Target, a putative pterin-4-alpha-carbinolamine dehydratase from the Patescibacteria group: MKIHLTDKKCVACEGGIPPLTPDEIAVFQPQVSEWIVSKDGLSISRELTFKDFKEAVSFLNEVANVAEEEGHHPDINLHAFRKVSITLSTHAISGLSENDFIVAAKIDQLV

Starting antibody Fv, numbered sequentially along each chain: VH: QVQLQQSGAELARPGASVKLSCKASGYSYSYNTIQWLKQRPGQGLEWIGAINANTGLTKFTQKFKDKATLTADKSSTTAYMQLSSLASEDSAVYYCARTDYKSNAFEYWGQGTTLTVSS VL: QAVVTQESALTTSPGETVTLTCRSSTGADIGDYSVNWVQEKPDHLFTGLIGGTSKRVPGVPARFSGSLIGDKAALIITGAQTEDEAIYFCALKYNSIWVFGGGTKLTVL

The predicted pose of the binder on its target:
Amino acid sequence: MKIHLTDKKCVACEGGIPPLTPDEIAVFQPQVSEWIVSKDGLSISRELTFKDFKEAVSFLNEVANVAEEEGHHPDINLHAFRKVSITLSTHAISGLSENDFIVAAKIDQLV
Amino acid sequence: QVQLQQSGAELARPGASVKLSCKASGYSYSYNTIQWLKQRPGQGLEWIGAINANTGLTKFTQKFKDKATLTADKSSTTAYMQLSSLASEDSAVYYCARTDYKSNAFEYWGQGTTLTVSS
Amino acid sequence: QAVVTQESALTTSPGETVTLTCRSSTGADIGDYSVNWVQEKPDHLFTGLIGGTSKRVPGVPARFSGSLIGDKAALIITGAQTEDEAIYFCALKYNSIWVFGGGTKLTVL
């Protein structure tokens, strides 16, 4: 039985296993449709725009809580004082894992 | 104990606007996402949208994106929903509820605000 | 457009196990949704029971559990009690949008 990404918990990802294939990515993407898969299929990203700098920083603190609880951390870029870009990938396998999609789905719940 | 206190009943004319409030008290450091729902007499619940009071981010169903405006005042811990261009189908009880990020549960509910739109 | 379908009414007895179900009319697998269960008691008293498909809200009695069974989401009340007489709504979340079912009126006799 398939389980929604937000109902899952990240698990440690060991090196030496392959990244998700395009077909596997396609299974998860409908649950995180606001996230863009990179051209090379190795990362996913989402950009958000806030009213001001303080709201952008407040969002990043909420993202930090998600990342710490899951043990899986995105790359974060705050630019133009109120724009946040979040990028997820799994460095141990140089590509995407299910953990990237779990964290993406949980970040989307912060809205 | 988290409590959500909603504003009192509203009587409005067609074409008018109304602003409903949802004040939170007893908060700790948890998330502050406020969900808004509509219930017409004899009908189930209909989700309107949500606002993250800390970040200002909003989300709506397509049906309500031009009908409802969500705002929040972090200093007073109050969320607001403004309904515009009121019509008879907007007569309903409106609820606010708070969700917890971890379980995504509608854990705490306001008592509801009755809106009557009549000519 | 998603339509969320629940039984309109169910009757059970104290001590019995009753299962309330919830399904979507779309072609999507029920596992594509995160499921929430909400109880409405008289005087419009709403209480969250289950979030994240199976996670009980703190303070909710252990007799309430949530799961997926076949193509449906299920709220299971193991050993129903007279105070469980209420209306039960399921809500399905997909792409951060919630759709509520029509509610199941549970009678406990």

The heavy chain covered a hydrophobic patch of the target (F50, F59, L110, V111) flanked by acidic E62 and E69. The light chain lay along the target's N-terminus, from M1 to D7, and both chains reached target Q109. All structures and outcomes here were computed, so they are plausible predictions that no experiment has checked.

The first variant was light-chain S34K, at a CDR-L1 serine that packed against target H4 and hydrogen-bonded to D7. It was predicted to bind more weakly than the start. The lysine kept H4 and paired with T6 and D7, but heavy-chain packing on target F50, V66 and E69 slipped, so the longer side chain may have shifted the fit.

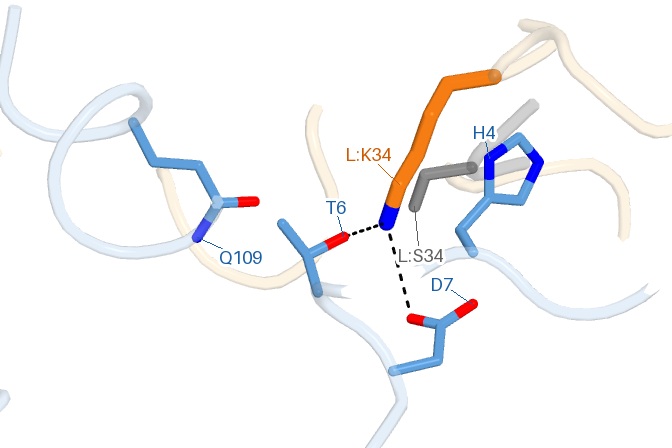
Light-chain S34K near target H4, T6, D7 and Q109, with the old side chain gray, the new one orange and the target's residues blue. In every panel, a dashed line is a polar contact in that particular model; the discussion ignores those that don't recur across predictions.

Heavy-chain T58P replaced a CDR-H2 threonine that only grazed target V111. Predicted binding was far weaker, and no reliable pose emerged. Proline probably distorted the backbone between heavy-chain L57 and K59, both of which rested on the hydrophobic patch.

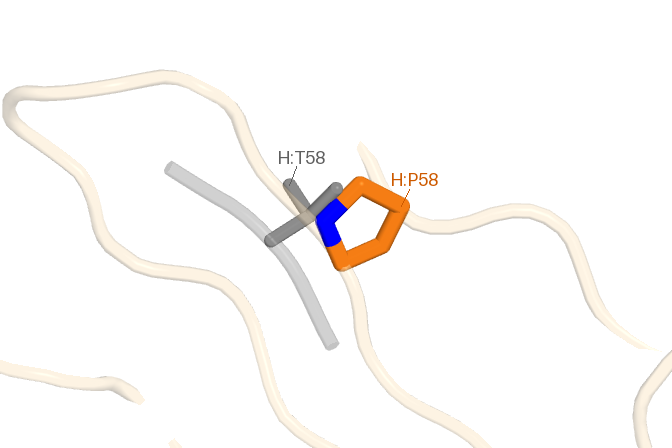
Heavy-chain T58P, with no target residue close enough to be drawn.

Light-chain D29Q and T53W came together; D29 had brushed target K2, and T53 had hydrogen-bonded to D7. Predicted binding stayed about the same. The glutamine made no lasting contact, while the tryptophan lay against target M1, I3 and D7, perhaps making up for the lost hydrogen bond.

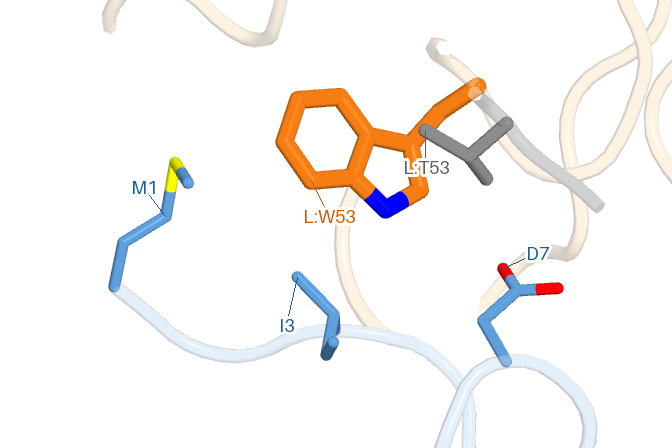
Light-chain T53W beside target M1, I3 and D7.

Heavy-chain L57H altered a leucine nestled against target F50, F59 and V111, and was paired with light-chain G31Q, where the backbone hydrogen-bonded to target H4. The pair was predicted to bind far more weakly and could not be placed with confidence. A polar ring may suit that greasy patch poorly, though losing the flexible glycine could also have been responsible.

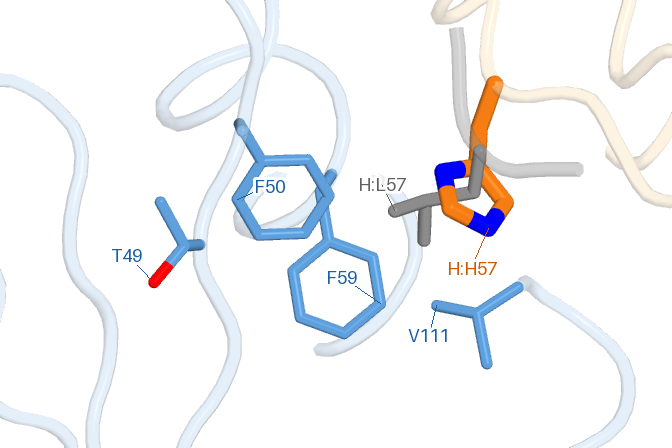
Heavy-chain L57H near target T49, F50, F59 and V111.

Heavy-chain T55R changed a CDR-H2 threonine that sat against target F50, S58 and F59. The prediction was much weaker binding, without a trustworthy pose. Despite the acidic residues nearby, this snug spot probably lacked room for arginine.

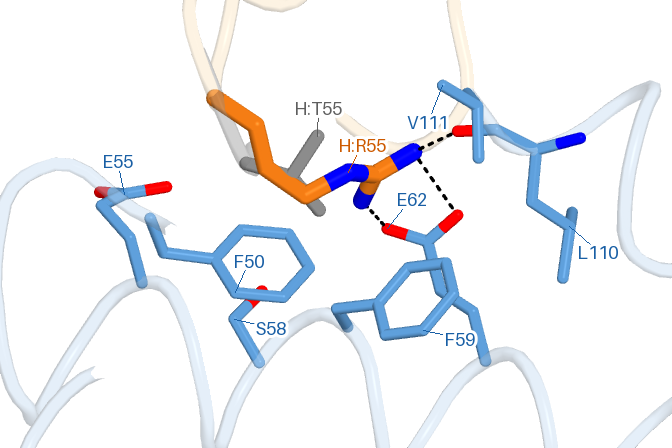
Heavy-chain T55R among target F50, E55, S58, F59 and E62.

The next variant combined heavy-chain N52Y and Y101H with light-chain G31S and T53P. N52 had hydrogen-bonded to target E62 and the L110 backbone, Y101 had contacted V66, E69 and Q109, and the light-chain pair had held H4 and D7. It was predicted to bind far more weakly, and its placement was uncertain. With so many hydrogen-bonding positions changed, no single mutation could be blamed.

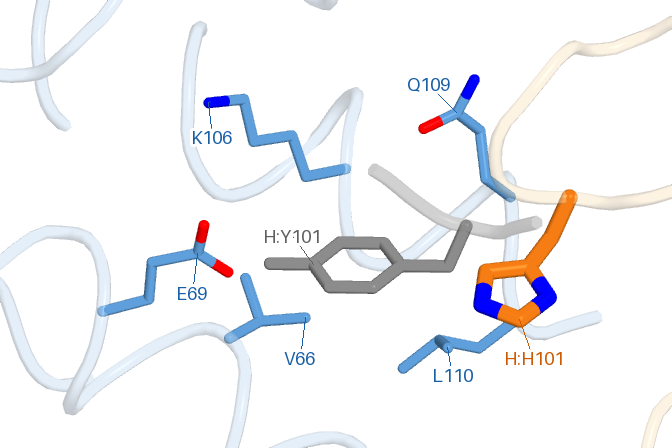
Heavy-chain Y101H near target V66, E69, Q109 and L110.

Heavy-chain Y31M and G56L replaced a CDR-H1 tyrosine lying on target E62 and L110 and a glycine at the edge of E55. Modelled binding weakened. The methionine traded L110 for N65, the leucine gained nothing, and heavy-chain T55 came off target S58. Losing the L110 packing or straining CDR-H2 could each explain it.

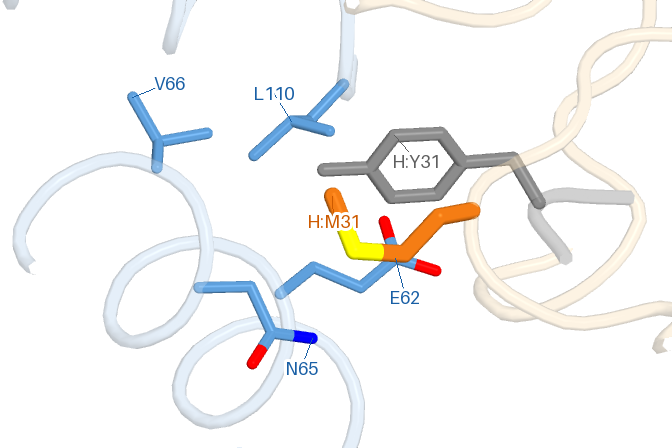
Heavy-chain Y31M near target E62, N65, V66 and L110.

In CDR-H3, heavy-chain N104D turned an amide that hydrogen-bonded to target Q109 into an acid. This variant was predicted to bind much more weakly. The aspartate still touched Q109 but lost that bond, and light-chain G31 lost its backbone bond to target H4. New salt bridges elsewhere did not compensate, which suggests that negative charge is unwelcome here on an already acidic surface.

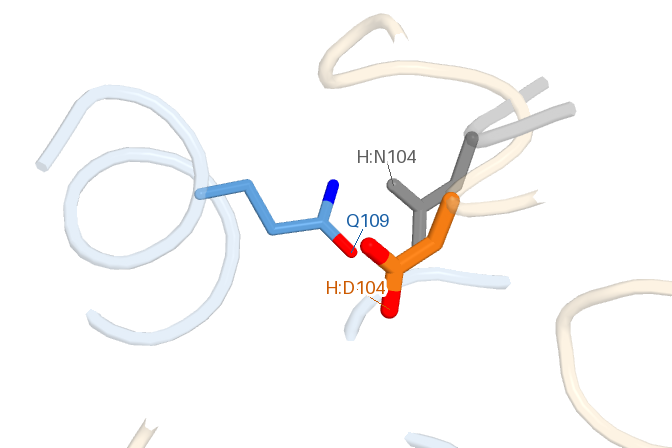
Heavy-chain N104D beside target Q109.

Heavy-chain Y31F, at the tyrosine on target E62 and L110, was tried with light-chain D29E, at the aspartate skimming K2. There was no appreciable change in predicted binding. The phenylalanine kept both contacts and added N65, and the glutamate still only skimmed K2, so the tyrosine hydroxyl seemed dispensable.

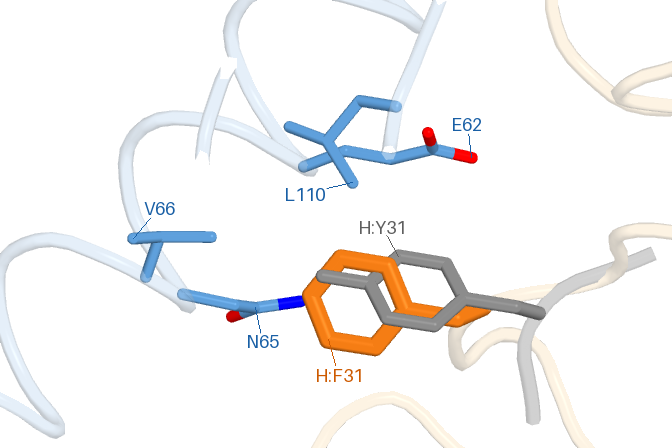
Heavy-chain Y31F near target E62, N65, V66 and L110.

Heavy-chain N52D changed the asparagine bridging target E62 and L110, alongside light-chain Y94H, which had lightly touched P30. Computed binding fell sharply, leaving no dependable pose. Aspartate cannot donate the amide's hydrogen bonds and would face a like charge in E62, making it the likelier cause, though it was not tested alone.

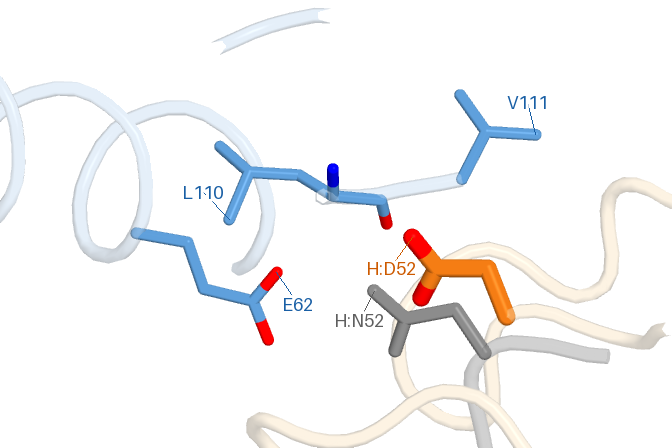
Heavy-chain N52D, laid onto the earlier design's pose, near target E62, L110 and V111.

Light-chain K93R swapped a CDR-L3 lysine that hydrogen-bonded to target Q109. It was predicted to bind more tightly and replaced the start as the running best. The arginine packed against and hydrogen-bonded to both T6 and Q109, probably because its broad guanidinium group could span the two while keeping the positive charge.

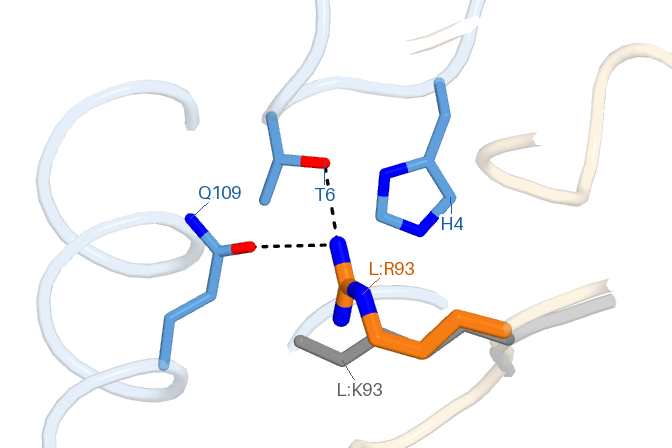
Light-chain K93R near target H4, T6 and Q109.

Onto that went heavy-chain Y29F and T55P with light-chain G31N and T53N. Y29 had no stable contact, T55 sat on target F50, S58 and F59, and the light-chain pair bonded to H4 and D7. Binding was predicted to be far weaker than for the running best, with no credible pose. Proline may have bent CDR-H2, but the other mutations could have contributed.

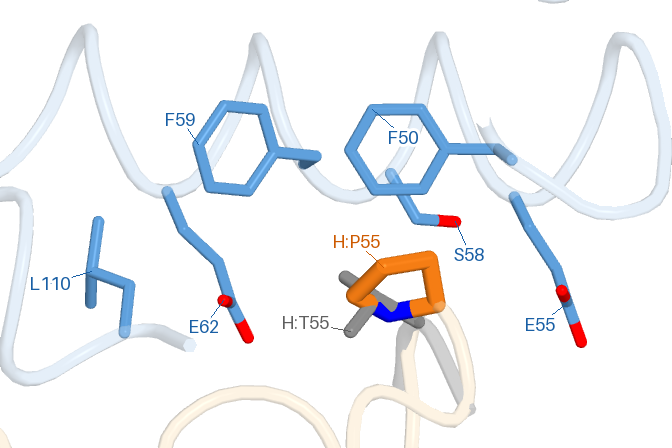
Heavy-chain T55P, laid onto the earlier design's pose, near target F50, S58, F59 and E62.

Another variant brought heavy-chain Y31I, T33L and D100Y together with light-chain I97V. In the running best, Y31 only brushed target E62, T33 only brushed Q109, and the other two made no persistent contact. It was predicted to bind more tightly, and all four mutations were carried forward. I31 and L33 both packed on target L110, I31 also met E62, and heavy-chain L57 reached L48, although light-chain R93 lost its hydrogen bonds. Better hydrophobic coverage is a plausible reason, but no mutation was isolated.

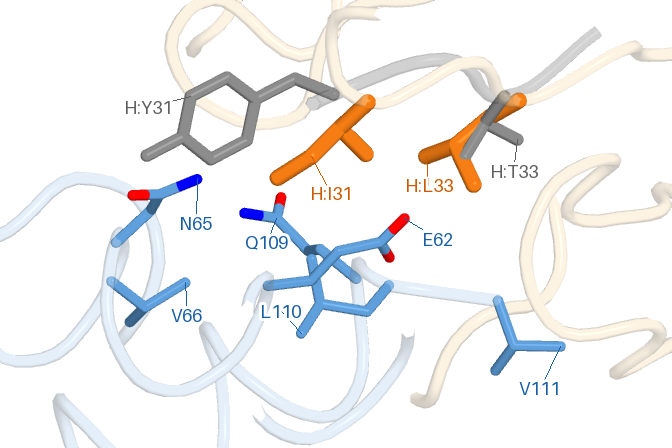
Heavy-chain Y31I and T33L near target E62, Q109, L110 and V111.

Heavy-chain L33T, T55I and N104D then joined light-chain Y33R. The old residues had touched, respectively, target L110, the F50/S58/F59 surface, Q109, and the fringes of H4 and D7. The result was much weaker predicted binding. T33 lost L110, I55 shifted toward E62 and L110, and heavy-chain N52 and N54 both lost their bonds to E62, perhaps crowded out by the isoleucine. D104 did hydrogen-bond to Q109 here, so any harm from it more likely came from its charge.

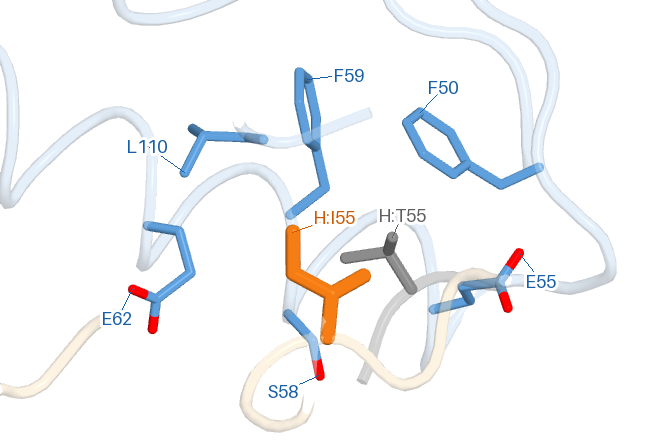
Heavy-chain T55I among target F50, S58, F59, E62 and L110.

Heavy-chain Y101F was combined with light-chain Y33R, R93L and Y94F. Y101 had contacted target V66, Q109 and L110, Y33 had grazed H4 and D7, R93 lay on Q109, and Y94 lay on P30. The variant was predicted to bind far more weakly and found no convincing pose. Removing the arginine beside Q109 may have mattered, but the mutations could not be separated.

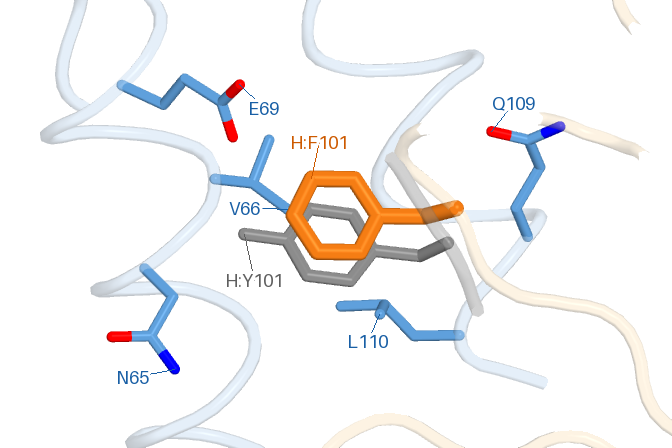
Heavy-chain Y101F near target V66, E69, Q109 and L110.

Light-chain S34L revisited the serine on target H4 and D7, together with light-chain W98R, which had no regular target contact. Tighter binding was predicted, and this became the running best. The leucine kept H4 but gave up D7, and R98 still made no steady contact. Light-chain D29 gained a salt bridge to target K2 and D32 a hydrogen bond to Q31, while some heavy-chain packing was lost. The contacts did not reveal which mutation helped.

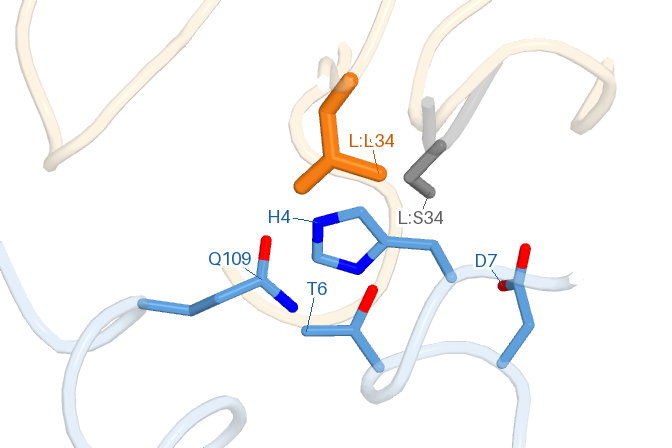
Light-chain S34L near target H4, T6, D7 and Q109.

Heavy-chain N52F, on its own, replaced the asparagine bonded to target E62 and the L110 backbone. Predicted binding became far weaker, and no pose could be trusted. Like the tyrosine and aspartate variants, it suggested that this position needs a small, neutral hydrogen-bond donor.

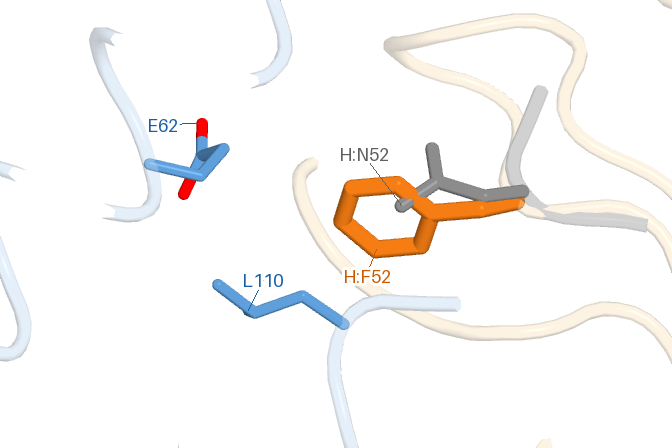
Heavy-chain N52F beside target E62 and L110.

The best design overall carried heavy-chain Y31I, T33L and D100Y with light-chain S34L, K93R, I97V and W98R. It had a confidently modelled interface and was predicted to bind far more tightly than the start.

Final sequence: VH: QVQLQQSGAELARPGASVKLSCKASGYSYSINLIQWLKQRPGQGLEWIGAINANTGLTKFTQKFKDKATLTADKSSTTAYMQLSSLASEDSAVYYCARTYYKSNAFEYWGQGTTLTVSS VL: QAVVTQESALTTSPGETVTLTCRSSTGADIGDYLVNWVQEKPDHLFTGLIGGTSKRVPGVPARFSGSLIGDKAALIITGAQTEDEAIYFCALRYNSVRVFGGGTKLTVL

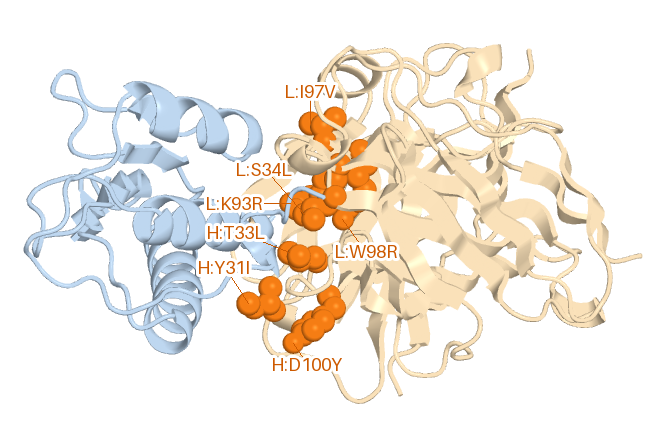
The final complex, with the target pale blue, the binder pale orange and side chains that differ from the start as orange spheres.

For this target, the predictions favor an intact heavy-chain CDR-H2: amides at 52 and 54 for target E62, a compact threonine at 55 against S58 and F59, and leucine at 57 on L48, F50, F59 and V111. They also favor a hydrophobic side chain at heavy-chain 31, with heavy-chain Y101 on target L110 and K102 paired with E69.

On the light chain, arginine at 93, reaching target Q109 and the D108 backbone, was the one gain traced to a single mutation. Acidic D29 and D32 complemented target K2, K55 paired with D7, and leucine at 34 fitted against H4. The predictions argue against an aromatic or acid at heavy-chain 52, bulk at heavy-chain 55, proline in CDR-H2, aspartate at heavy-chain 104 and lysine at light-chain 34.